An arginine on a loop of the target, an RloB family protein from Sutterella wadsworthensis, faces both an acidic and a basic side chain of the starting binder, a nanobody. Around it lie helices, strands and another loop that mix charged and nonpolar residues. Every structure and outcome here is computed, and none has been measured.

The target sequence is: MSQIFLDKLFIPLFFIEEVFVASKKTDTLRMKRYGNRSMSGRFYKTRFFIVAEGSQTERDYLTILRCLFNIVITMPPADTHSAPNHLLKKAKDLYKYNEIGRSDEFWIILDKDDWEVSKINELQHWISSIGMMRRSGVVLSNPKFEYWLLLHFEEGYGVVTAKECDNRLKRWLKDYSKNLRQKDFTEDLIIAAIERSKNRAKHIKDLSSDDACTNMHELVEHIIAVSKTAPKKS

The starting nanobody is: EVQLVESGGGLVQAGGSLRLSCAASGSDFWGSDMRWYRQAPGKQRELVASISFLGLKYYVDSVKGRFTISRDNAENTLYLQMNSLKPEDTAVYYCWDPDGSDPLEDYWGQGTQVTVSS

The two are predicted to dock like this:
């Protein structure tokens, strides 16, 4: 029983075991906990800041996740019509011009097939330097993002090239390049993709493997976890 | 539930070496980017090194050339080889974020103390 004058509408008090020790510190801790609980209007949803190469397919999928899990995703504008595609610059600008809070997450999504290792290292260096720890990361999909989509529907063995990946995905989603539909991606399918992605990663030797793989499950697991702890949308 | 056990720390003279290990139970370890963090007394926690699931490595400037991160997926183990140790490397080392609000908060461990005497 947290409290206090029993049946009163009242700030929950302790009578708490450690009460008399913690004059100032207990008050501070109590205000933090009380503020979080009783100030639901000040409880902010986690925002996912995501910088991706900008394909329509990536944006469609992230929109599906946003809707399915009722989370906040912020992305820079599509860059195919406004500026040269410079993923690191877009990430730095998004980070610089948004006040990223301690509850927010920051992710970069890229296809391995499109990038030299040195450029990927630059992204890793930068994302690590901003001090967000596990609330930030780089999602690499080998050969491309569509491999993650394929894992919703099959185990994904035997994929080596981007063209093979596209051809197999079309067997499941004939018109995916036009748009992705929310009905095609149930929560059960997303959970299956996470497990398949993790299982594929067990077989990567990291130094010489050409096998298709992705760590997109890292981001998606965070999205799911945040969705389960967030206040319901009203 | 995933548990992380850090080990390999200890007391060492400046210029010495230590090899830290992080053992994980569960399926999540080898499918994700892995990281080492450290926290010195009175300082904020900092990332030390990371390794992507494809083996791409990052190091903070203060440890480049002295530390090597690696992993062994068959043994579910992440390593940090620390050479040419300096007193400023003294800290508790973690392979998980000790102060973060990770939504997958079942990760936890005690960390491993590294003390470098001058």

Numbering runs sequentially along each chain, without an antibody numbering scheme. The target's arginine is Arg134. Each variant is made from the best design so far and compared with it.

## Tyr58Lys and Asp102Pro

The binder's Tyr58, in CDR2, rests against target His125 and Ser128, while Asp102, in CDR3, forms a salt bridge with target Arg134. Is predicted binding worse or better with Tyr58Lys and Asp102Pro?

Worse, and the starting design stays. The variant has no reliable pose. Losing an aromatic surface or a charge pair could each be costly, but their effects cannot be separated.

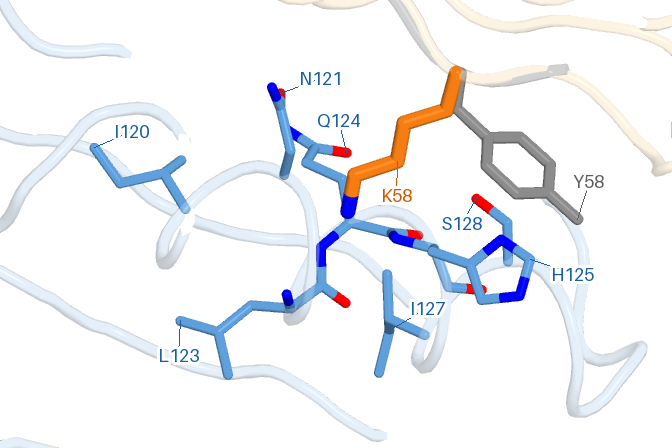
Tyr58Lys, laid onto the earlier pose near target His125 and Ser128, with the old side chain gray, the new one orange and target residues blue. The close-ups each come from a single predicted structure, whose polar contacts are dashed; the text goes by what most predictions agree on, which may be fewer bonds.

## Pro98Arg

Pro98, in the binder's CDR3, makes no lasting contact with the target. How does Pro98Arg change predicted affinity?

It probably raises it, and the replacement is carried forward. Arg98 lies against target Trp107, forms a salt bridge with Glu218, and hydrogen-bonds to the backbone of Arg134 and Ser136. The pose shifts, and binder Asp28 trades its salt bridge with target Lys198 for one with Lys202. Arginine's reach and multiple donors likely let it join an acid and backbone oxygens that proline cannot engage.

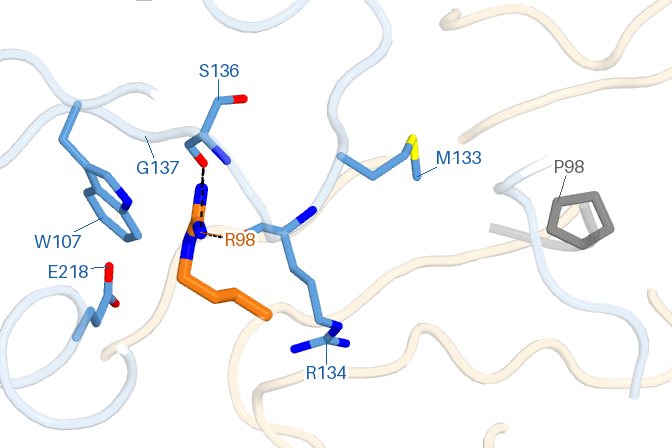
Pro98Arg, with the old binder laid onto the new pose, among target Trp107, Arg134, Ser136 and Glu218.

## Leu56Tyr and Asp99Asn

The binder's Leu56, in CDR2, touches target Val117 and Ile120, and Asp99, in CDR3, sits near the like charges of target Glu218 and Glu221. Does a variant with Leu56Tyr and Asp99Asn gain or lose affinity?

Neither; predicted affinity is about the same, and the replacements are not kept. Tyr56 retains the leucine's partners and adds target Leu140, while Asn99 only grazes Glu218. Extra packing and relief of repulsion look helpful, so these contacts do not explain the lack of gain.

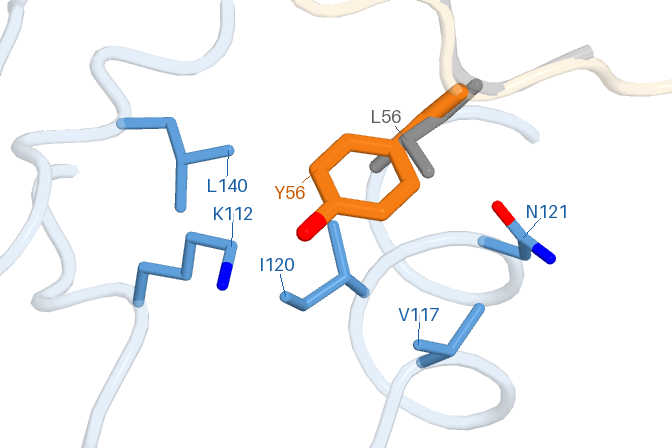
Leu56Tyr beside target Val117, Ile120 and Leu140.

## Gly55Ser

Gly55, in the binder's CDR2, has no steady partner on the target. If Gly55Ser is introduced, is binding predicted to drop?

No, it is predicted to rise, and Ser55 joins the best design so far. The serine hydrogen-bonds to the backbone of target Lys205 and rests on Asp206. As the pose adjusts, binder Leu54 also reaches Asp206. A small hydroxyl seems well suited to the exposed backbone of this target loop.

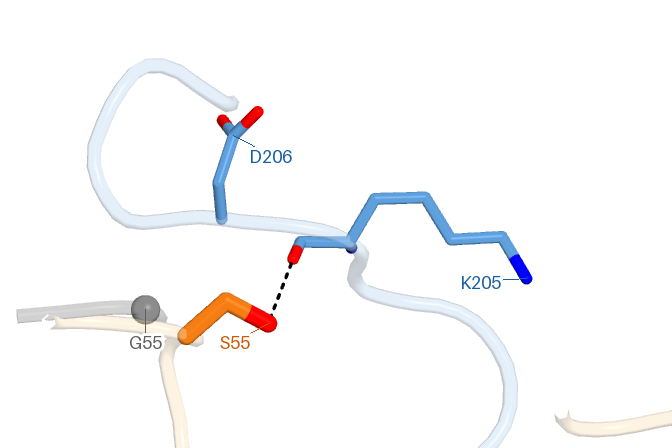
Gly55Ser next to target Lys205 and Asp206.

## Phe53Tyr, Asp102Glu and Glu105Gly

The binder's Phe53, in CDR2, lies against target Cys213, Thr214 and Asn215. In CDR3, Asp102 has a backbone hydrogen bond to target Arg134, which Glu105 just brushes. Are Phe53Tyr, Asp102Glu and Glu105Gly together positive, negative or null for predicted affinity?

Strongly negative, and all are dropped. No dependable pose emerges. The added hydroxyl might crowd the ring's site, or the other replacements might disturb CDR3, but none can be singled out.

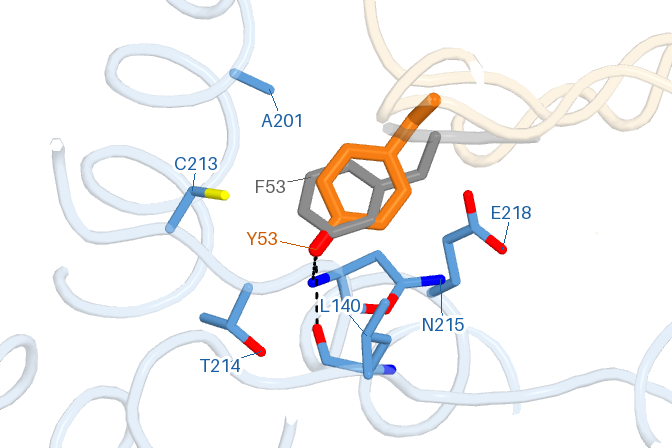
Phe53Tyr near target Cys213, Thr214 and Asn215.

## Leu54Lys

The binder's Leu54, in CDR2, nestles among target Leu140, Ile204, Asp206, Leu207 and Cys213, and its backbone hydrogen-bonds to that of Leu207. With Leu54Lys, is predicted binding increased, decreased or unchanged?

Greatly decreased, so leucine stays. The variant cannot be placed on the target with confidence. This pocket is largely nonpolar, and burying a charged amine in it probably costs more than the neighboring Asp206 can repay.

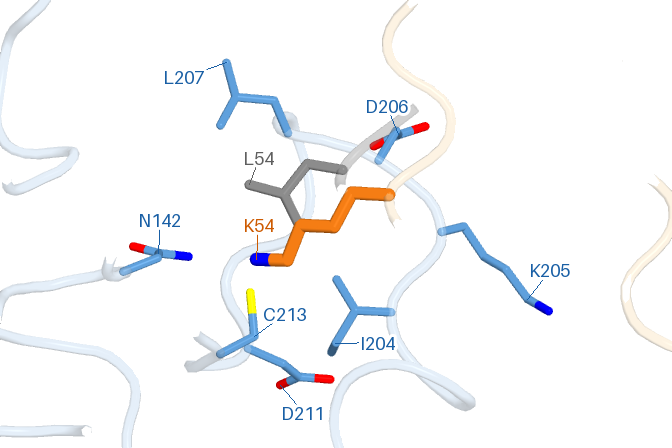
Leu54Lys, laid onto the earlier pose, near target Ile204, Asp206, Leu207 and Cys213.

## Tyr107His

Tyr107, at the end of the binder's CDR3, no longer holds a steady target contact. Is predicted binding worse or better with Tyr107His?

Neither; it is essentially unchanged, and tyrosine stays. His107 has no steady partner either. Some contacts fade elsewhere, including that of binder Leu54 with target Cys213, but this position appears to contribute little.

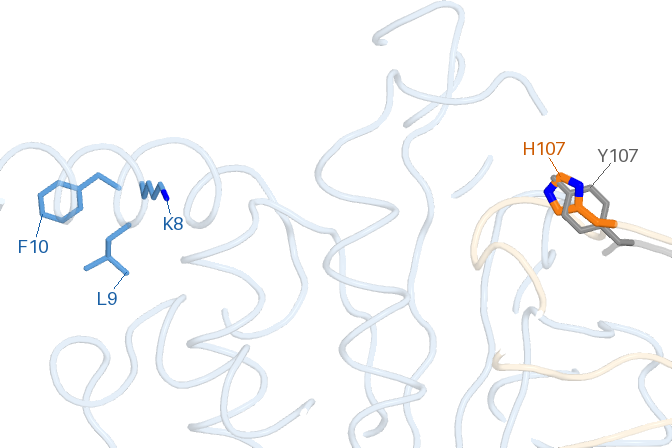
Tyr107His, with target Lys8, Leu9 and Phe10.

## Leu54Phe, Gly100Tyr and Leu104Phe

The binder's Leu54 occupies the pocket by target Leu140 and Ile204. In CDR3, Gly100 has no regular contact, while Leu104 touches target Thr229 and makes a backbone hydrogen bond to Arg134. How do Leu54Phe, Gly100Tyr and Leu104Phe change predicted affinity?

They probably lower it, and none is kept. Phe54 stays in the pocket, exchanging target Asp206 for Asn142. Tyr100 hydrogen-bonds to Glu218, and Phe104 keeps Thr229 but loses the bond to Arg134. The pose shifts, perhaps to accommodate the added bulk, though no single ring can be blamed.

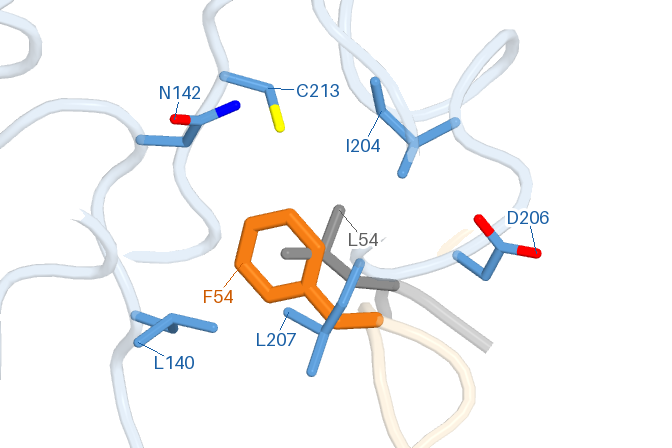
Leu54Phe among target Leu140, Asn142, Ile204, Leu207 and Cys213.

## Asp33Glu and Asp99Phe

The binder's Asp33, in CDR1, grazes target Glu218, and Asp99 sits near that same acid. Does a variant with Asp33Glu and Asp99Phe gain or lose affinity?

Neither; affinity is predicted to be conserved, and the best design so far stands. Glu33 hydrogen-bonds to target Gln124, and Phe99 leans on His217. The pose moves, however, and binder Trp30 loses its hydrogen bond to the backbone of target Lys202, among other changes. Gains and losses may cancel.

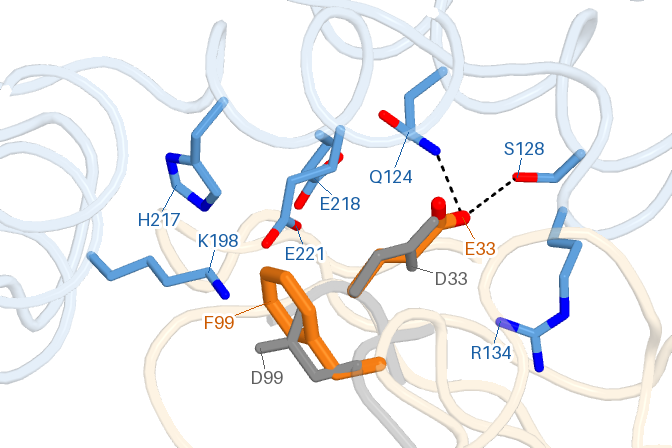
Asp99Phe and Asp33Glu, with target Gln124, His217 and Glu218.

## Phe29Tyr and Glu105Lys

Phe29, in the binder's CDR1, makes no steady contact, and Glu105 is at the fringe of target Arg134. With Phe29Tyr and Glu105Lys, is binding predicted to drop?

No, it is predicted to rise, and both are carried forward. Tyr29 still lacks a steady partner, and Lys105 only skims Arg134, while binder Arg98 loses its packing against target Glu218. The contacts do not account for the improvement, and neither replacement can take the credit alone.

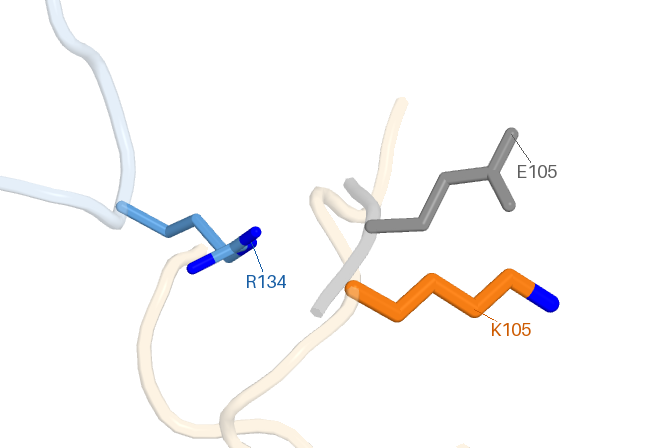
Glu105Lys near target Arg134.

## Trp30Ser, Ser32Tyr and Ser55Ala

In the binder's CDR1, Trp30 rests on target Lys202 and Ser32 hydrogen-bonds to Glu218. Ser55 bonds to the backbone of target Lys205. Are Trp30Ser, Ser32Tyr and Ser55Ala together positive, negative or null for predicted affinity?

Negative, most likely, and they are discarded. Ser30 has no steady contact, Tyr32 lies against target His217, and Ala55 touches Asp206. The hydrogen bonds of both original serines are gone, which may explain the loss.

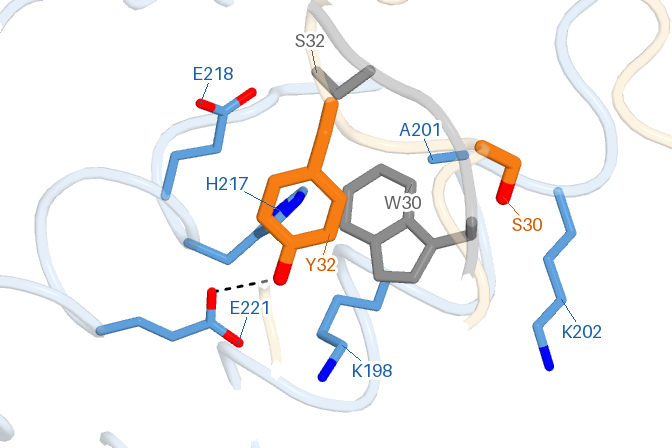
Ser32Tyr and Trp30Ser, with target Lys202, His217 and Glu218.

## Ser32Thr

The binder's Ser32 offers its hydroxyl to target Glu218. With Ser32Thr, is predicted binding increased, decreased or unchanged?

About unchanged, so serine stays for this round. Thr32 makes the same hydrogen bond, suggesting that the extra methyl group is tolerated but adds little here.

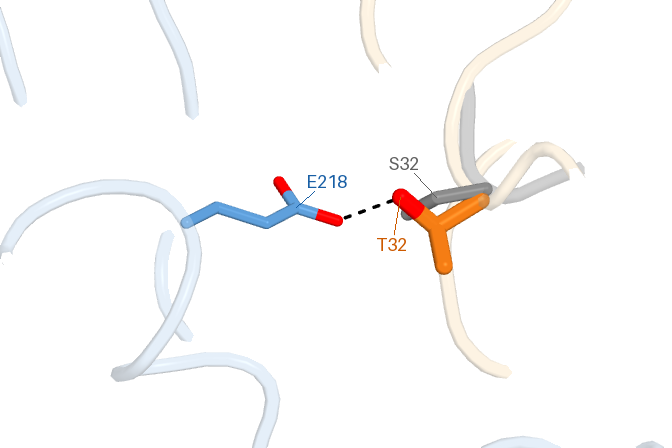
Ser32Thr beside target Glu218.

## Trp30Ser

The binder's Trp30 lies against target Lys202. Is predicted binding worse or better with Trp30Ser alone?

Neither; it stays about level, and the replacement is not adopted. Ser30 makes no steady contact, so the large ring seems dispensable. This points to Ser32Tyr, Ser55Ala or their combination as the likelier source of the earlier loss.

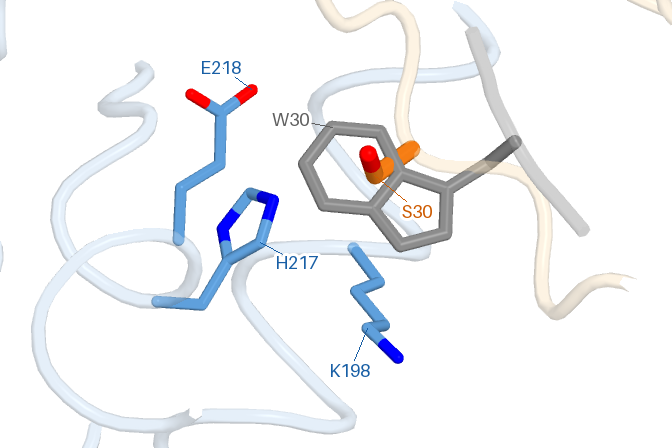
Trp30Ser, with the old binder laid onto the new pose, near target Lys198, His217 and Glu218.

## Ser52Thr, Phe53Trp and Asp106Arg

In the binder's CDR2, Ser52 touches target Gln124, and Phe53 contacts Ala201, Cys213, Thr214 and Asn215. Asp106, in CDR3, lies against target Arg134 and hydrogen-bonds to its backbone. How do Ser52Thr, Phe53Trp and Asp106Arg change predicted affinity?

They probably lower it sharply, and all are dropped. Thr52 and Trp53 keep the old partners, but Arg106 hardly reaches Arg134. Putting a positive charge where an acid met the target's arginine is a plausible cause, although the extra bulk in CDR2 may also matter.

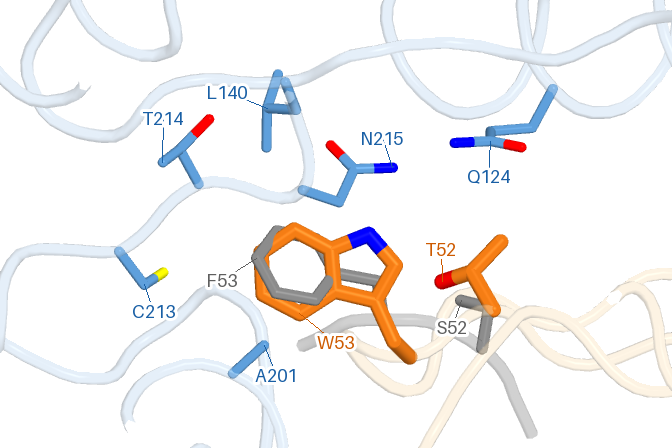
Phe53Trp and Ser52Thr, with target Gln124, Ala201, Cys213, Thr214 and Asn215.

## Ser52Leu and Phe53Tyr

The binder's Ser52 sits against target Gln124, and Phe53 against Ala201 and the loop from Cys213 to Asn215. Does a variant with Ser52Leu and Phe53Tyr gain or lose affinity?

It is predicted to lose affinity and is set aside. Leu52 still touches Gln124, while Tyr53 adds target Leu140 and a hydrogen bond to the backbone of Thr214. Binder Arg35 loses contact with target Ser128. Every variant enlarging position 52 or 53 has fared worse, hinting at limited room, though neither position has been changed alone.

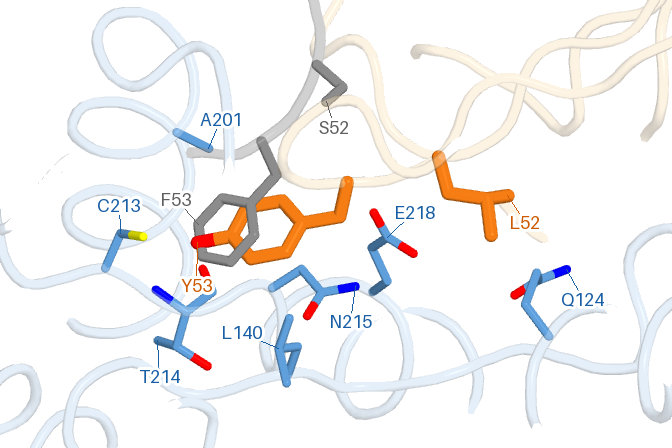
Phe53Tyr and Ser52Leu, with target Gln124, Leu140 and Thr214.

## Trp30Gly, Ser52Ala and Asp99Asn

The binder's Trp30 touches target Lys202, Ser52 touches Gln124, and Asp99 lies near the like charge of Glu218. With Trp30Gly, Ser52Ala and Asp99Asn, is binding predicted to drop?

No, it is predicted to rise, and all three are kept. Gly30 and Ala52 only graze the target, and Asn99 has no steady contact. Binder Arg35 now hydrogen-bonds to the backbone of target Met133, and Phe53 reaches Leu140, although Leu54 and Tyr58 lose hydrogen bonds. Less bulk and less repulsion may let the binder settle better. Asp99Asn brought no gain alongside Leu56Tyr, so removing that charge may not be enough.

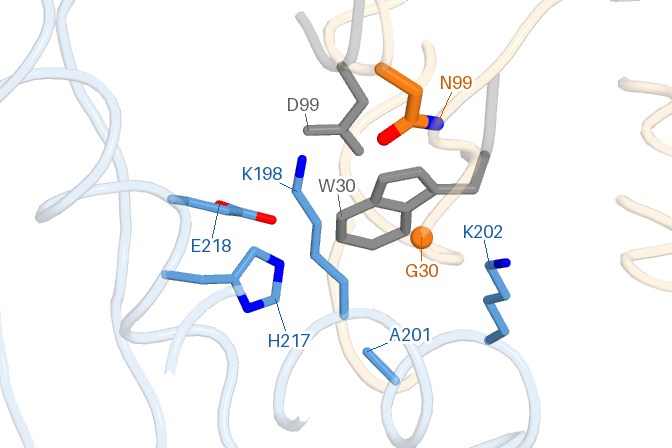
Trp30Gly and Asp99Asn, with target Lys198, Ala201, Lys202 and Glu218.

## Gly31Ile, Ser32Thr and Met34Thr

In the binder's CDR1, Gly31 brushes target Ala201 and Lys202, Ser32 hydrogen-bonds to Glu218, and Met34 has no steady contact. Are Gly31Ile, Ser32Thr and Met34Thr together positive, negative or null for predicted affinity?

Positive, most likely, and they are retained. Ile31 and Thr34 make no steady contact, and Thr32 leaves Glu218 for Ala201. Binder Asp28 gains a backbone hydrogen bond to target Lys202, while Tyr29 hydrogen-bonds to Glu195 and lies against Lys198. Since Ser32Thr alone was neutral earlier, the benefit may come from a reshaped CDR1 that brings these neighbors into play.

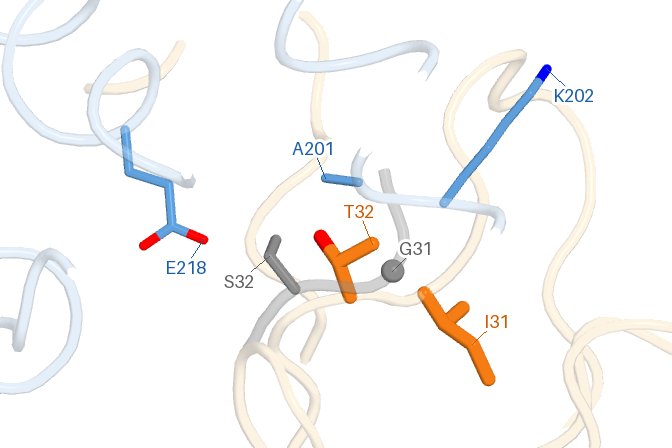
Ser32Thr and Gly31Ile, with target Ala201, Lys202 and Glu218.

## What the predictions favor

This last variant is the best overall, with a confidently modelled interface and far better predicted binding than the start. It carries Phe29Tyr, Trp30Gly, Gly31Ile, Ser32Thr, Met34Thr, Ser52Ala, Gly55Ser, Pro98Arg, Asp99Asn and Glu105Lys.

Its sequence is: EVQLVESGGGLVQAGGSLRLSCAASGSDYGITDTRWYRQAPGKQRELVASIAFLSLKYYVDSVKGRFTISRDNAENTLYLQMNSLKPEDTAVYYCWDRNGSDPLKDYWGQGTQVTVSS

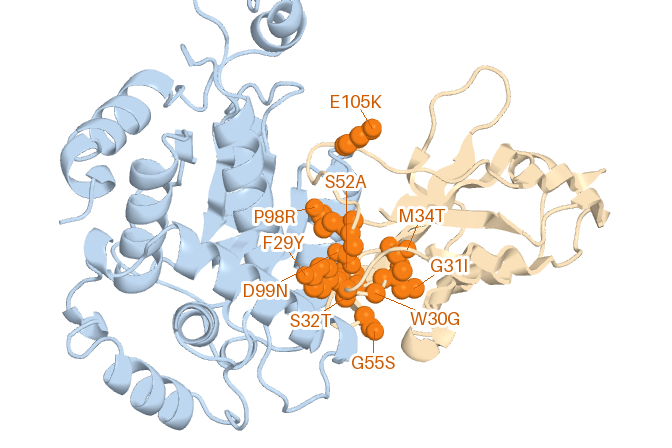
The final complex, with the target pale blue, the binder pale orange and side chains that differ from the start as orange spheres.

The clearest preferences come from single replacements. The predictions favor arginine at binder position 98, bridging target Glu218 and the backbone of Arg134 and Ser136. They favor leucine at 54, in the nonpolar pocket of target Leu140, Ile204 and Leu207, and serine at 55, bonding to the backbone of Lys205.

Combined replacements give weaker support for keeping the binder's Phe53 against target Cys213 to Asn215, Tyr58 against His125 and Ser128, and an acid at 106, which ends up in a salt bridge with Arg134. They also suggest a small residue at 52 and a CDR1 that presents Tyr29 to target Glu195 and Lys198. Binder positions 30 and 107 appear not to need their original rings.

Above all, the predictions argue against lysine in the pocket at binder position 54. More tentatively, they disfavor arginine at 106, disturbing Asp102, and extra bulk at 52 to 54, even where a larger side chain adds contacts.